Side-chain replacements in a nanobody against LALA0S10e01420g1_1

The target is LALA0S10e01420g1_1 from Lachancea, possibly a single domain of that protein.

Target sequence: MESNPCFISLIDHNDRPLLIHVAKSENQDIDSVFKFNTFSNISLDYFGSDLYEWMNTSQKGRDIKDLFQLEGVSVYGKLIKQTSLKIVVGFWSKTDHSDETLENVFNDISRLYIRCKFNPFSNSDEDLIEQLQKKFDERF

Starting nanobody, numbered sequentially along the chain: QVQLQESGGGLVQAGGSLRLSCAASGSIRGFLFMTWYRQAPGKQREWVATMINPTNILYASSVEGRFTLSRDNAKNTVYLQMNSLKPEDTAVYYCNLFGLYEGYWGQGTQVTVSS

This is the structural model for those sequences.
């Protein structure tokens, strides 16, 4: 069974949050939402570490980093160097999530971000966030 | 750096309505969570409602169906529409904006609901 992320966070080049998406199974529990946001904050320490480039990657070498595991959630990250976008994804550690699943999730996030960011009918960052949230609600 | 100013509180009879506003001195774009809390005299601060994103707004069970949280991004303002007010809703209402690192609080606005 392909697992779905419990949360996804997008963080811009100024370390400002763009979006947190919480899976529907969790998004009616405000404590879970705040907890996942705390994990996103913790992830910034890993992206900013001098050791970030040497952290464990998936076996496919796609620059998806194993950041940490906390409270039963495995947290992964990817820095998109061209835009300095940070992508943070959490999975429940007990779920079976292969390297292929991780790659597919990160690729889907990146594709949706690019589509919304460079949509010629979109004029603002607010449009970007709203479109992204709708797409994430549909896909994840 | 961002200052929040609540307004719209006051005295209202039970069953009435008020709309609270939380005006920010700058863009609210850098914040994920837009939250209202309230605190009655002698009680702990109580969570009321949070907008996590445009498609996900959560309410405390005590206010669900009566209160509506919204925002106007052009005015950098968050609103709490309070309908069917009860004496139990009497409190100072605080606005909070929170991102990853920083949160900002307003000074509060008093809501008093008489029977």
């Amino acid at each position: 069974m392909e697992s779905n992320p419990c949360f996804i966070s997008l963080i811009d080049h100024n370390d400002r949050p763009l979006l947190i998406h919480v899976a529907k199974s969790e998004n009616q529990d405000i404590d879970s939402v705040f907890k996942f946001n705390t994990f996103s904050n913790i992830s910034l320490d890993y992206f900013g570490s001098d050791l970030y480039e040497w952290m464990n990657t998936s076996q496919k070498g796609r620059d998806i980093k194993d950041l940490f595991q906390l409270e039963g959630v495995s947290v992964y990250g990817k820095l998109i160097k061209q835009t300095s976008l940070k992508i943070v994804v959490g999975f429940w550690s007990k779920t079976d999530h292969s390297d292929e699943t991780l790659e597919n999730v990160f690729n889907d996030i990146s594709r949706l971000y690019i589509r919304c960011k460079f949509n010629p009918f979109s004029n603002s960052d607010e449009d970007l966030i709203e479109q992204l949230q709708k797409k994430f609600d549909e896909r994840f | 750096q961002v200052q929040l100013q609540e307004s719209g509180g006051g005295l209202v009879q039970a069953g009435g309505s008020l709309r609270l506003s939380c005006a920010a001195s700058g863009s609210i774009r850098g914040f994920l969570f837009m939250t209202w809390y309230r605190q009655a005299p002698g009680k702990q601060r109580e969570w009321v409602a949070t907008m996590i994103n445009p498609t996900n707004i959560l309410y405390a069970s005590s206010v669900e169906g009566r209160f509506t949280l919204s925002r106007d991004n052009a005015k950098n303002t968050v609103y709490l529409q309070m309908n069917s007010l009860k004496p139990e809703d009497t409190a100072v209402y605080y606005c909070n904006l929170f991102g990853l690192y920083e949160g900002y609080w307003g000074q509060g606005t008093q809501v008093t609901v008489s029977s």

All structures and changes in binding described here are computed predictions, and none has been confirmed by measurement.

We begin with T50P, in CDR2 of the nanobody. This variant scores far below the starting design, our initial reference. Thr50 rests against the target's Ile30, and with proline there the complex has no reliable predicted arrangement. Proline lacks a backbone NH and restricts the chain, so it may distort the strand leading into CDR2. We keep threonine.

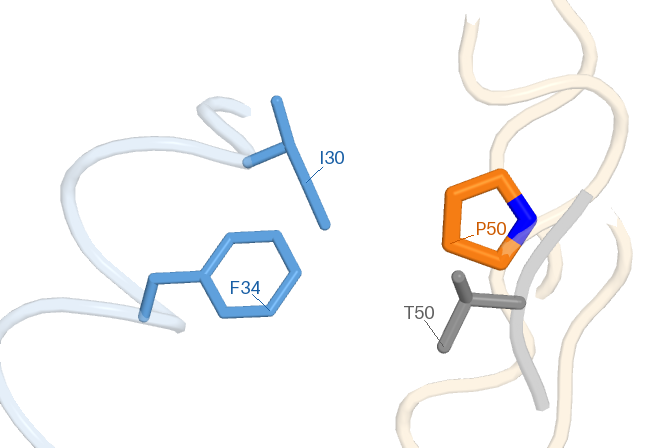
T50P beside Ile30 and Phe34, with the old side chain in gray, the new one in orange and target residues in blue. Here and below, any dashes link polar atoms that lie close in one sampled model; some don't hold up in repeat predictions, and the text doesn't count them.

Next is F33P, in CDR1, and predicted affinity decreases sharply. The nanobody's Phe33 lies against Ile20, Val33, Phe34 and Asn37 of the target, a largely hydrophobic patch well suited to an aromatic ring. The proline variant cannot be placed with confidence, plausibly because it both removes that ring and constrains the backbone.

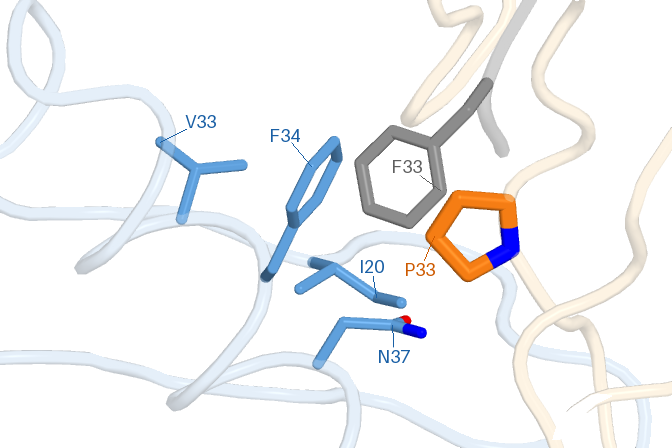
F33P with target residues Ile20, Val33, Phe34 and Asn37.

Now we pair G30D in CDR1 with T50R in CDR2. The predicted effect is strongly negative. The nanobody's Gly30 only grazes the target's Pro17, while Thr50 meets the target's Ile30; after the replacements, no dependable binding geometry emerges. A long, charged arginine seems a poor neighbor for isoleucine, but losing glycine's flexibility could matter too, and we cannot separate the two.

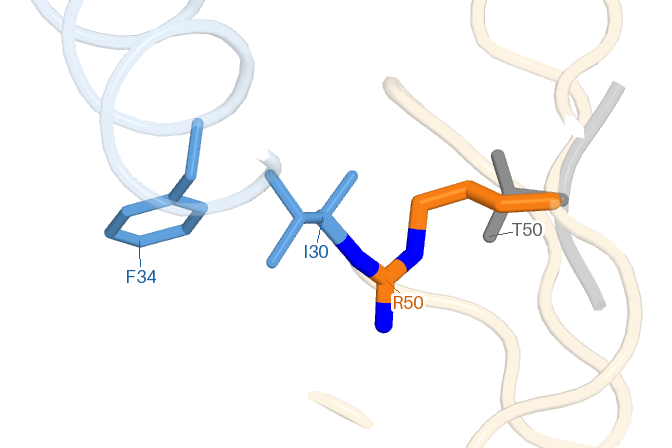
T50R with target residues Ile30 and Phe34.

The variant with P54S and L58Y, both in CDR2, is predicted to bind more tightly than the reference. Neither proline nor serine at 54 holds a steady contact with the target. Leu58 touches the target's Gln28 and Ile30, whereas Tyr58 keeps Ile30 and forms a hydrogen bond to the backbone of Asn27. Tyrosine offers a nonpolar ring with a polar tip, a sensible match for a place where a hydrophobic helix residue adjoins an exposed loop.

The neighbors adjust as well. The nanobody's Asn53 stops packing against the target's Gln133, settles against Leu19 and Ile20, and hydrogen-bonds to the Ile20 backbone. Meanwhile, the nanobody's Phe33 loses Ile20, and its Thr55 loses a hydrogen bond to the target's Asp137. Removing proline may let the loop shift, so neither replacement alone gets the credit. Both go forward as the new reference.

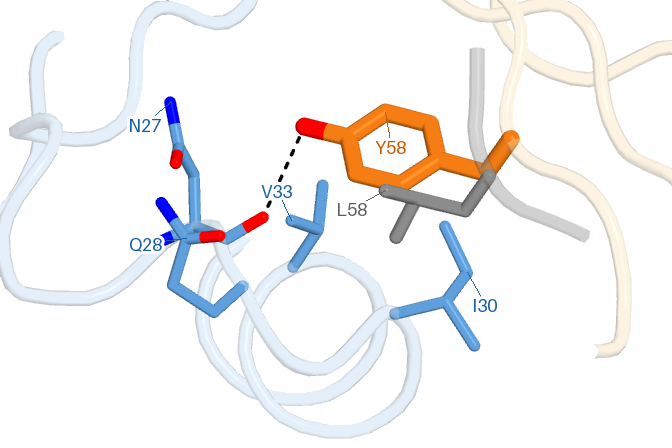
L58Y with target residues Asn27, Gln28, Ile30 and Val33.

T50M together with N53Y, again in CDR2, scores far below this reference. Thr50 contacts the target's Ile30, and Asn53 nestles against Leu19 and Ile20, hydrogen-bonding to the Ile20 backbone and to Gln133. With both enlarged, the docking becomes uncertain. Crowding or the loss of asparagine's amide could be responsible, though the pair does not tell us which.

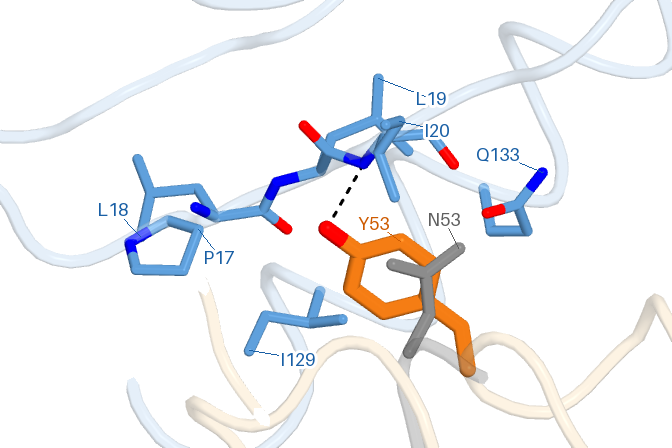
N53Y with target residues Leu18, Leu19, Ile20, Ile129 and Gln133.

We move to CDR3 with L100P, where predicted affinity decreases. Leu100 reaches the target's Ile11, Pro17, Ser40, Asn41 and Leu44, and its backbone hydrogen-bonds to Asn41. Proline preserves that bond but packs only against Pro17, suggesting that it is too short to fill the pocket. The nanobody's Gly99 also loses its backbone hydrogen bond to the target's Asn37, and in CDR2, Ile52 and Asn53 lose their packing against the target's Ile30 and Ile20, respectively.

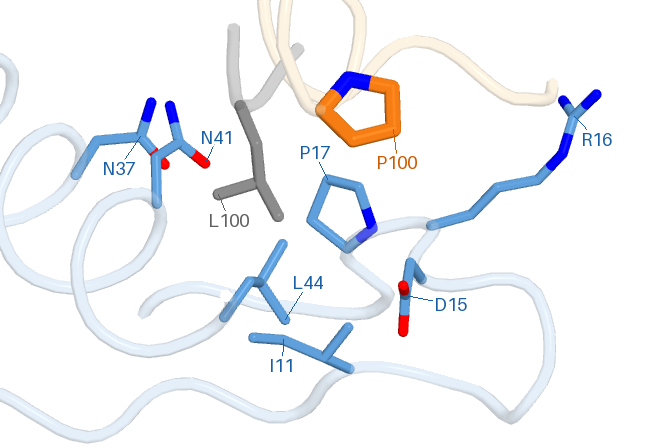
L100P with target residues Ile11, Pro17, Asn37, Asn41 and Leu44.

With L100V, the nanobody is predicted to bind much more weakly than the reference. Valine retains the target's Pro17, Asn41 and Leu44, along with the backbone bond, but no longer reaches Ile11 or Ser40. The bond from the nanobody's Gly99 to Asn37 disappears again, while its Asn56 picks up the target's Gln133. Hydrophobicity without reach appears insufficient, although the contacts do not explain why valine fares worse than proline.

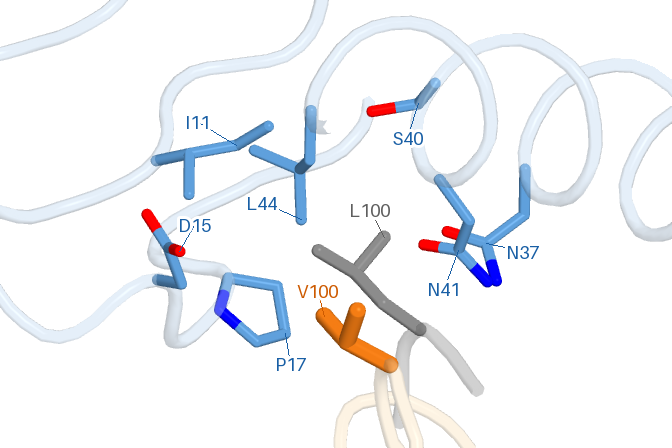
L100V with target residues Ile11, Pro17, Ser40, Asn41 and Leu44.

Back in CDR1, F33M has a large negative predicted effect. In the reference, the nanobody's Phe33 covers the target's Val33, Phe34 and Asn37; methionine keeps Phe34 and Asn37 but lets go of Val33. Framework Trp47 gains contact with Phe34, yet the Gly99 hydrogen bond is lost, as is the packing of the nanobody's Ile52 and Asn53 against the target's Ile30 and Ile20. A flexible chain may brace the surrounding loops less well than a flat ring.

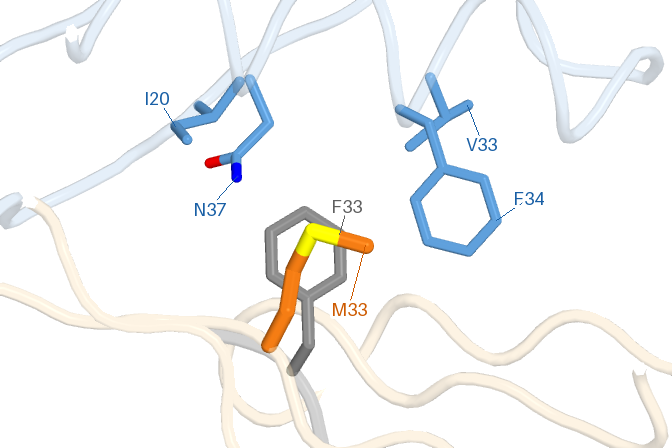
F33M with target residues Ile20, Val33, Phe34 and Asn37.

The replacement G99F, in CDR3, scores far below the reference. Gly99 uses its backbone to hydrogen-bond to the target's Asn37. Phenylalanine gives up this bond and leans against the target's Arg16 instead, while the nanobody's Ile52 parts from Ile30. Glycine probably permits a close approach or a backbone shape that a bulky residue cannot reproduce.

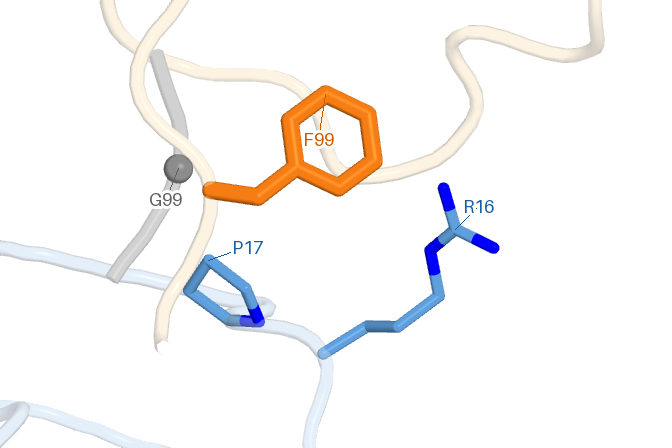
G99F with target residues Arg16 and Pro17.

For F33L, predicted affinity decreases. Like methionine, leucine retains the target's Phe34 and Asn37 but misses Val33, and the same contacts from the nanobody's Ile52, Asn53 and Gly99 vanish. This time Tyr58 gains packing against the target's Val33 and Asn27, which may be why the penalty is milder. Still, neither aliphatic side chain matches phenylalanine, so it stays.

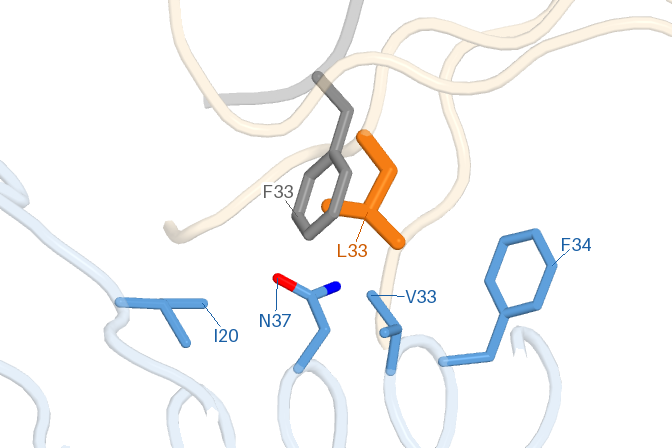
F33L with target residues Ile20, Val33, Phe34 and Asn37.

One position earlier in CDR1, L32K is predicted to bind far more weakly. Leu32 sits against the target's Pro17, Leu19 and Ile20, all nonpolar. The lysine variant yields no trustworthy model of the complex. A likely reason is that burying a charge here costs its contact with water and supplies no acidic partner in return.

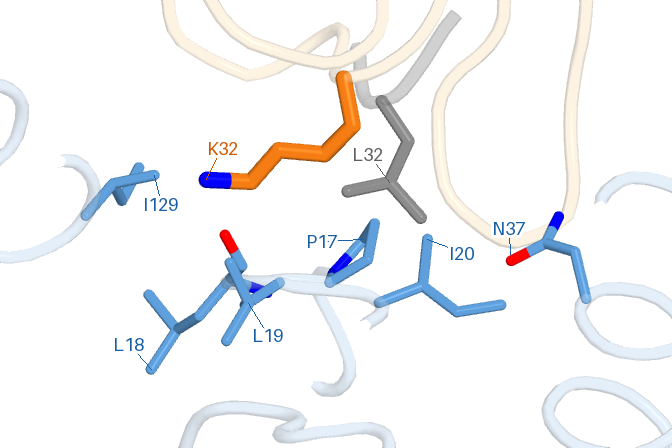
L32K, laid onto the earlier design's pose, with target residues Pro17, Leu19 and Ile20.

Combining F33Q in CDR1 with L100Q in CDR3 gives a strongly negative predicted effect. The original side chains cover the target's Val33 and Phe34 patch and its pocket around Ile11 and Leu44. With glutamine at both sites, the nanobody's placement is unresolved. Polar amides are presumably poor substitutes on these surfaces, but we cannot divide the loss between them.

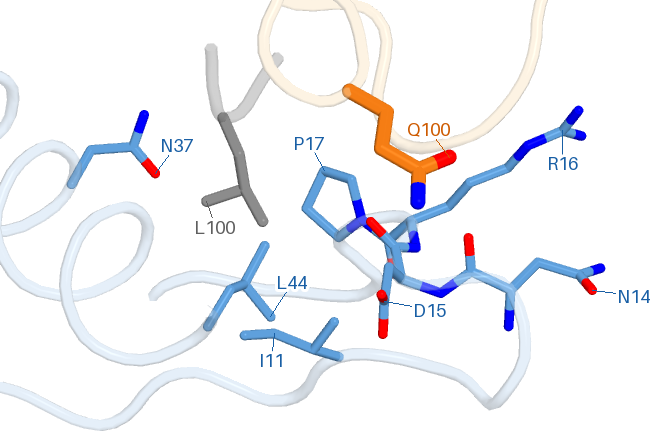
L100Q, laid onto the earlier design's pose, with target residues Ile11, Pro17, Asn37 and Leu44.

Now consider L32F, which scores far below the reference. Where leucine meets the target's Pro17, Leu19 and Ile20, phenylalanine makes no lasting contact, and the nanobody's Asn53 also loses its packing against Ile20. Taken with the lysine result, this suggests that the site needs both nonpolar character and a compact shape.

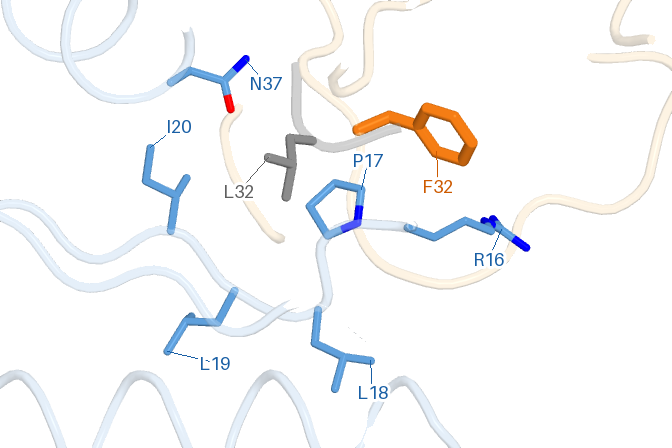
L32F with target residues Pro17, Leu19 and Ile20.

When F33W in CDR1 is paired with Y58H in CDR2, predicted affinity decreases steeply. The nanobody's Phe33 covers the target's Val33, Phe34 and Asn37, while Tyr58 links the Asn27 backbone with Ile30. The variant has no convincing docked structure. Tryptophan might be too large, or histidine too short to span both partners; either could account for the outcome.

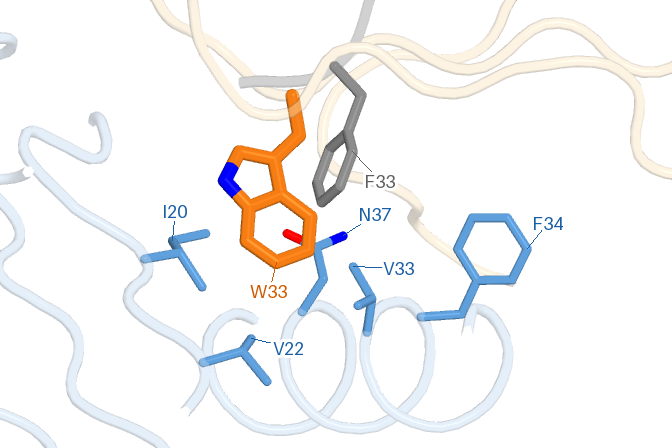
F33W with target residues Ile20, Val33, Phe34 and Asn37.

The single replacement N53S, in CDR2, is predicted to bind much more weakly. Asn53 lies against the target's Leu19 and Ile20 and bridges the Ile20 backbone and Gln133 through hydrogen bonds. With serine, the binding mode is no longer well defined. Asparagine's amide can donate and accept hydrogen bonds at separate atoms, and a shorter hydroxyl probably cannot span the same gap.

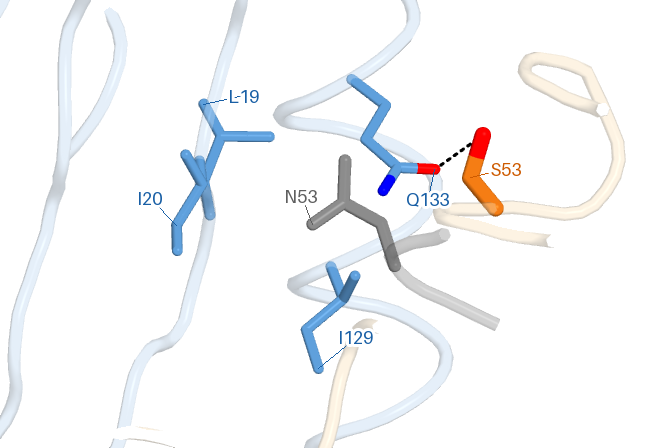
N53S with target residues Leu19, Ile20, Ile129 and Gln133.

Further along CDR2 comes N56R, and predicted affinity increases. In the reference, Asn56 hardly brushes the target's Gln133. Arginine extends to the target's Asp137 and forms a salt bridge, while the nanobody's Tyr58 gains packing against Asn27. The gain plausibly comes from giving an underused position the length and charge to reach an acidic partner. Arg56 joins Ser54 and Tyr58 in the reference.

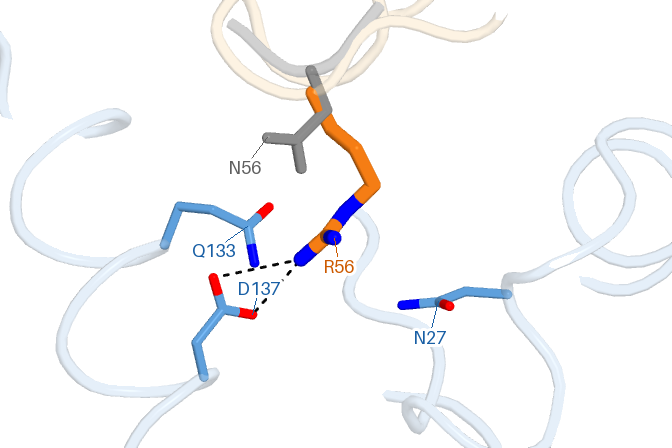
N56R with target residues Asn27, Gln133 and Asp137.

Returning to CDR3, L100F scores above that updated reference. Here Leu100 contacts the target's Ile11, Pro17, Ser40 and Asn41. Phenylalanine keeps them all, adds Asn37, and restores the Leu44 contact and the backbone hydrogen bond to Asn41 seen earlier with leucine. The nanobody's Phe98 also meets the target's Phe34, although its Ile52 loses Ile30 and Val33, and Tyr58 loses its packing against Asn27. Since smaller residues score below leucine, fuller occupation of the pocket is a reasonable explanation. Phe100 is kept.

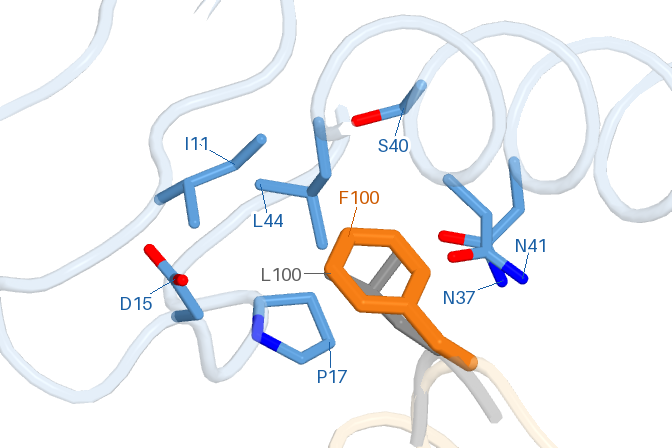
L100F with target residues Ile11, Pro17, Asn37, Ser40, Asn41 and Leu44.

The best design overall carries P54S, N56R, L58Y and L100F. It is predicted to bind far more tightly than the starting nanobody, and its interface is modelled with confidence.

Final sequence: QVQLQESGGGLVQAGGSLRLSCAASGSIRGFLFMTWYRQAPGKQREWVATMINSTRIYYASSVEGRFTLSRDNAKNTVYLQMNSLKPEDTAVYYCNLFGFYEGYWGQGTQVTVSS

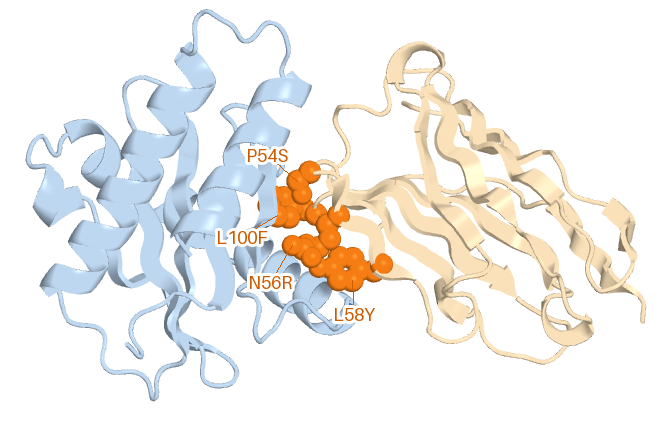
The whole final complex, with the target in pale blue, the nanobody in pale orange and side chains that differ from the start as orange spheres.

So what does this target want? The predictions favor a hydrophobic center with closely matched shapes: nanobody Leu32 against the target's Pro17, Leu19 and Ile20; Phe33 against its Val33, Phe34 and Asn37; and a large aromatic residue at 100 in the pocket lined by its Ile11, Pro17 and Leu44. They also favor keeping a compact threonine at 50 beside the target's Ile30, and glycine at 99 for the backbone bond to its Asn37.

Around that center, the predictions favor polar groups that reach a partner. The nanobody's Asn53 ends up hydrogen-bonded to the target's Leu18 backbone, and Arg56 pairs with the target's Asp137. Ser54 and Tyr58, tested only as a pair, bond to the target's Gln133 and Asn27 backbone in the final model. Framework Arg71 and Asn73 engage the target's Glu126, though neither was varied.

What to avoid, on these predictions, is proline at nanobody positions 33, 50 or 100, charge or an aromatic ring at 32, aliphatic substitutes at 33, bulk at 99, and shorter side chains at 53 or 100.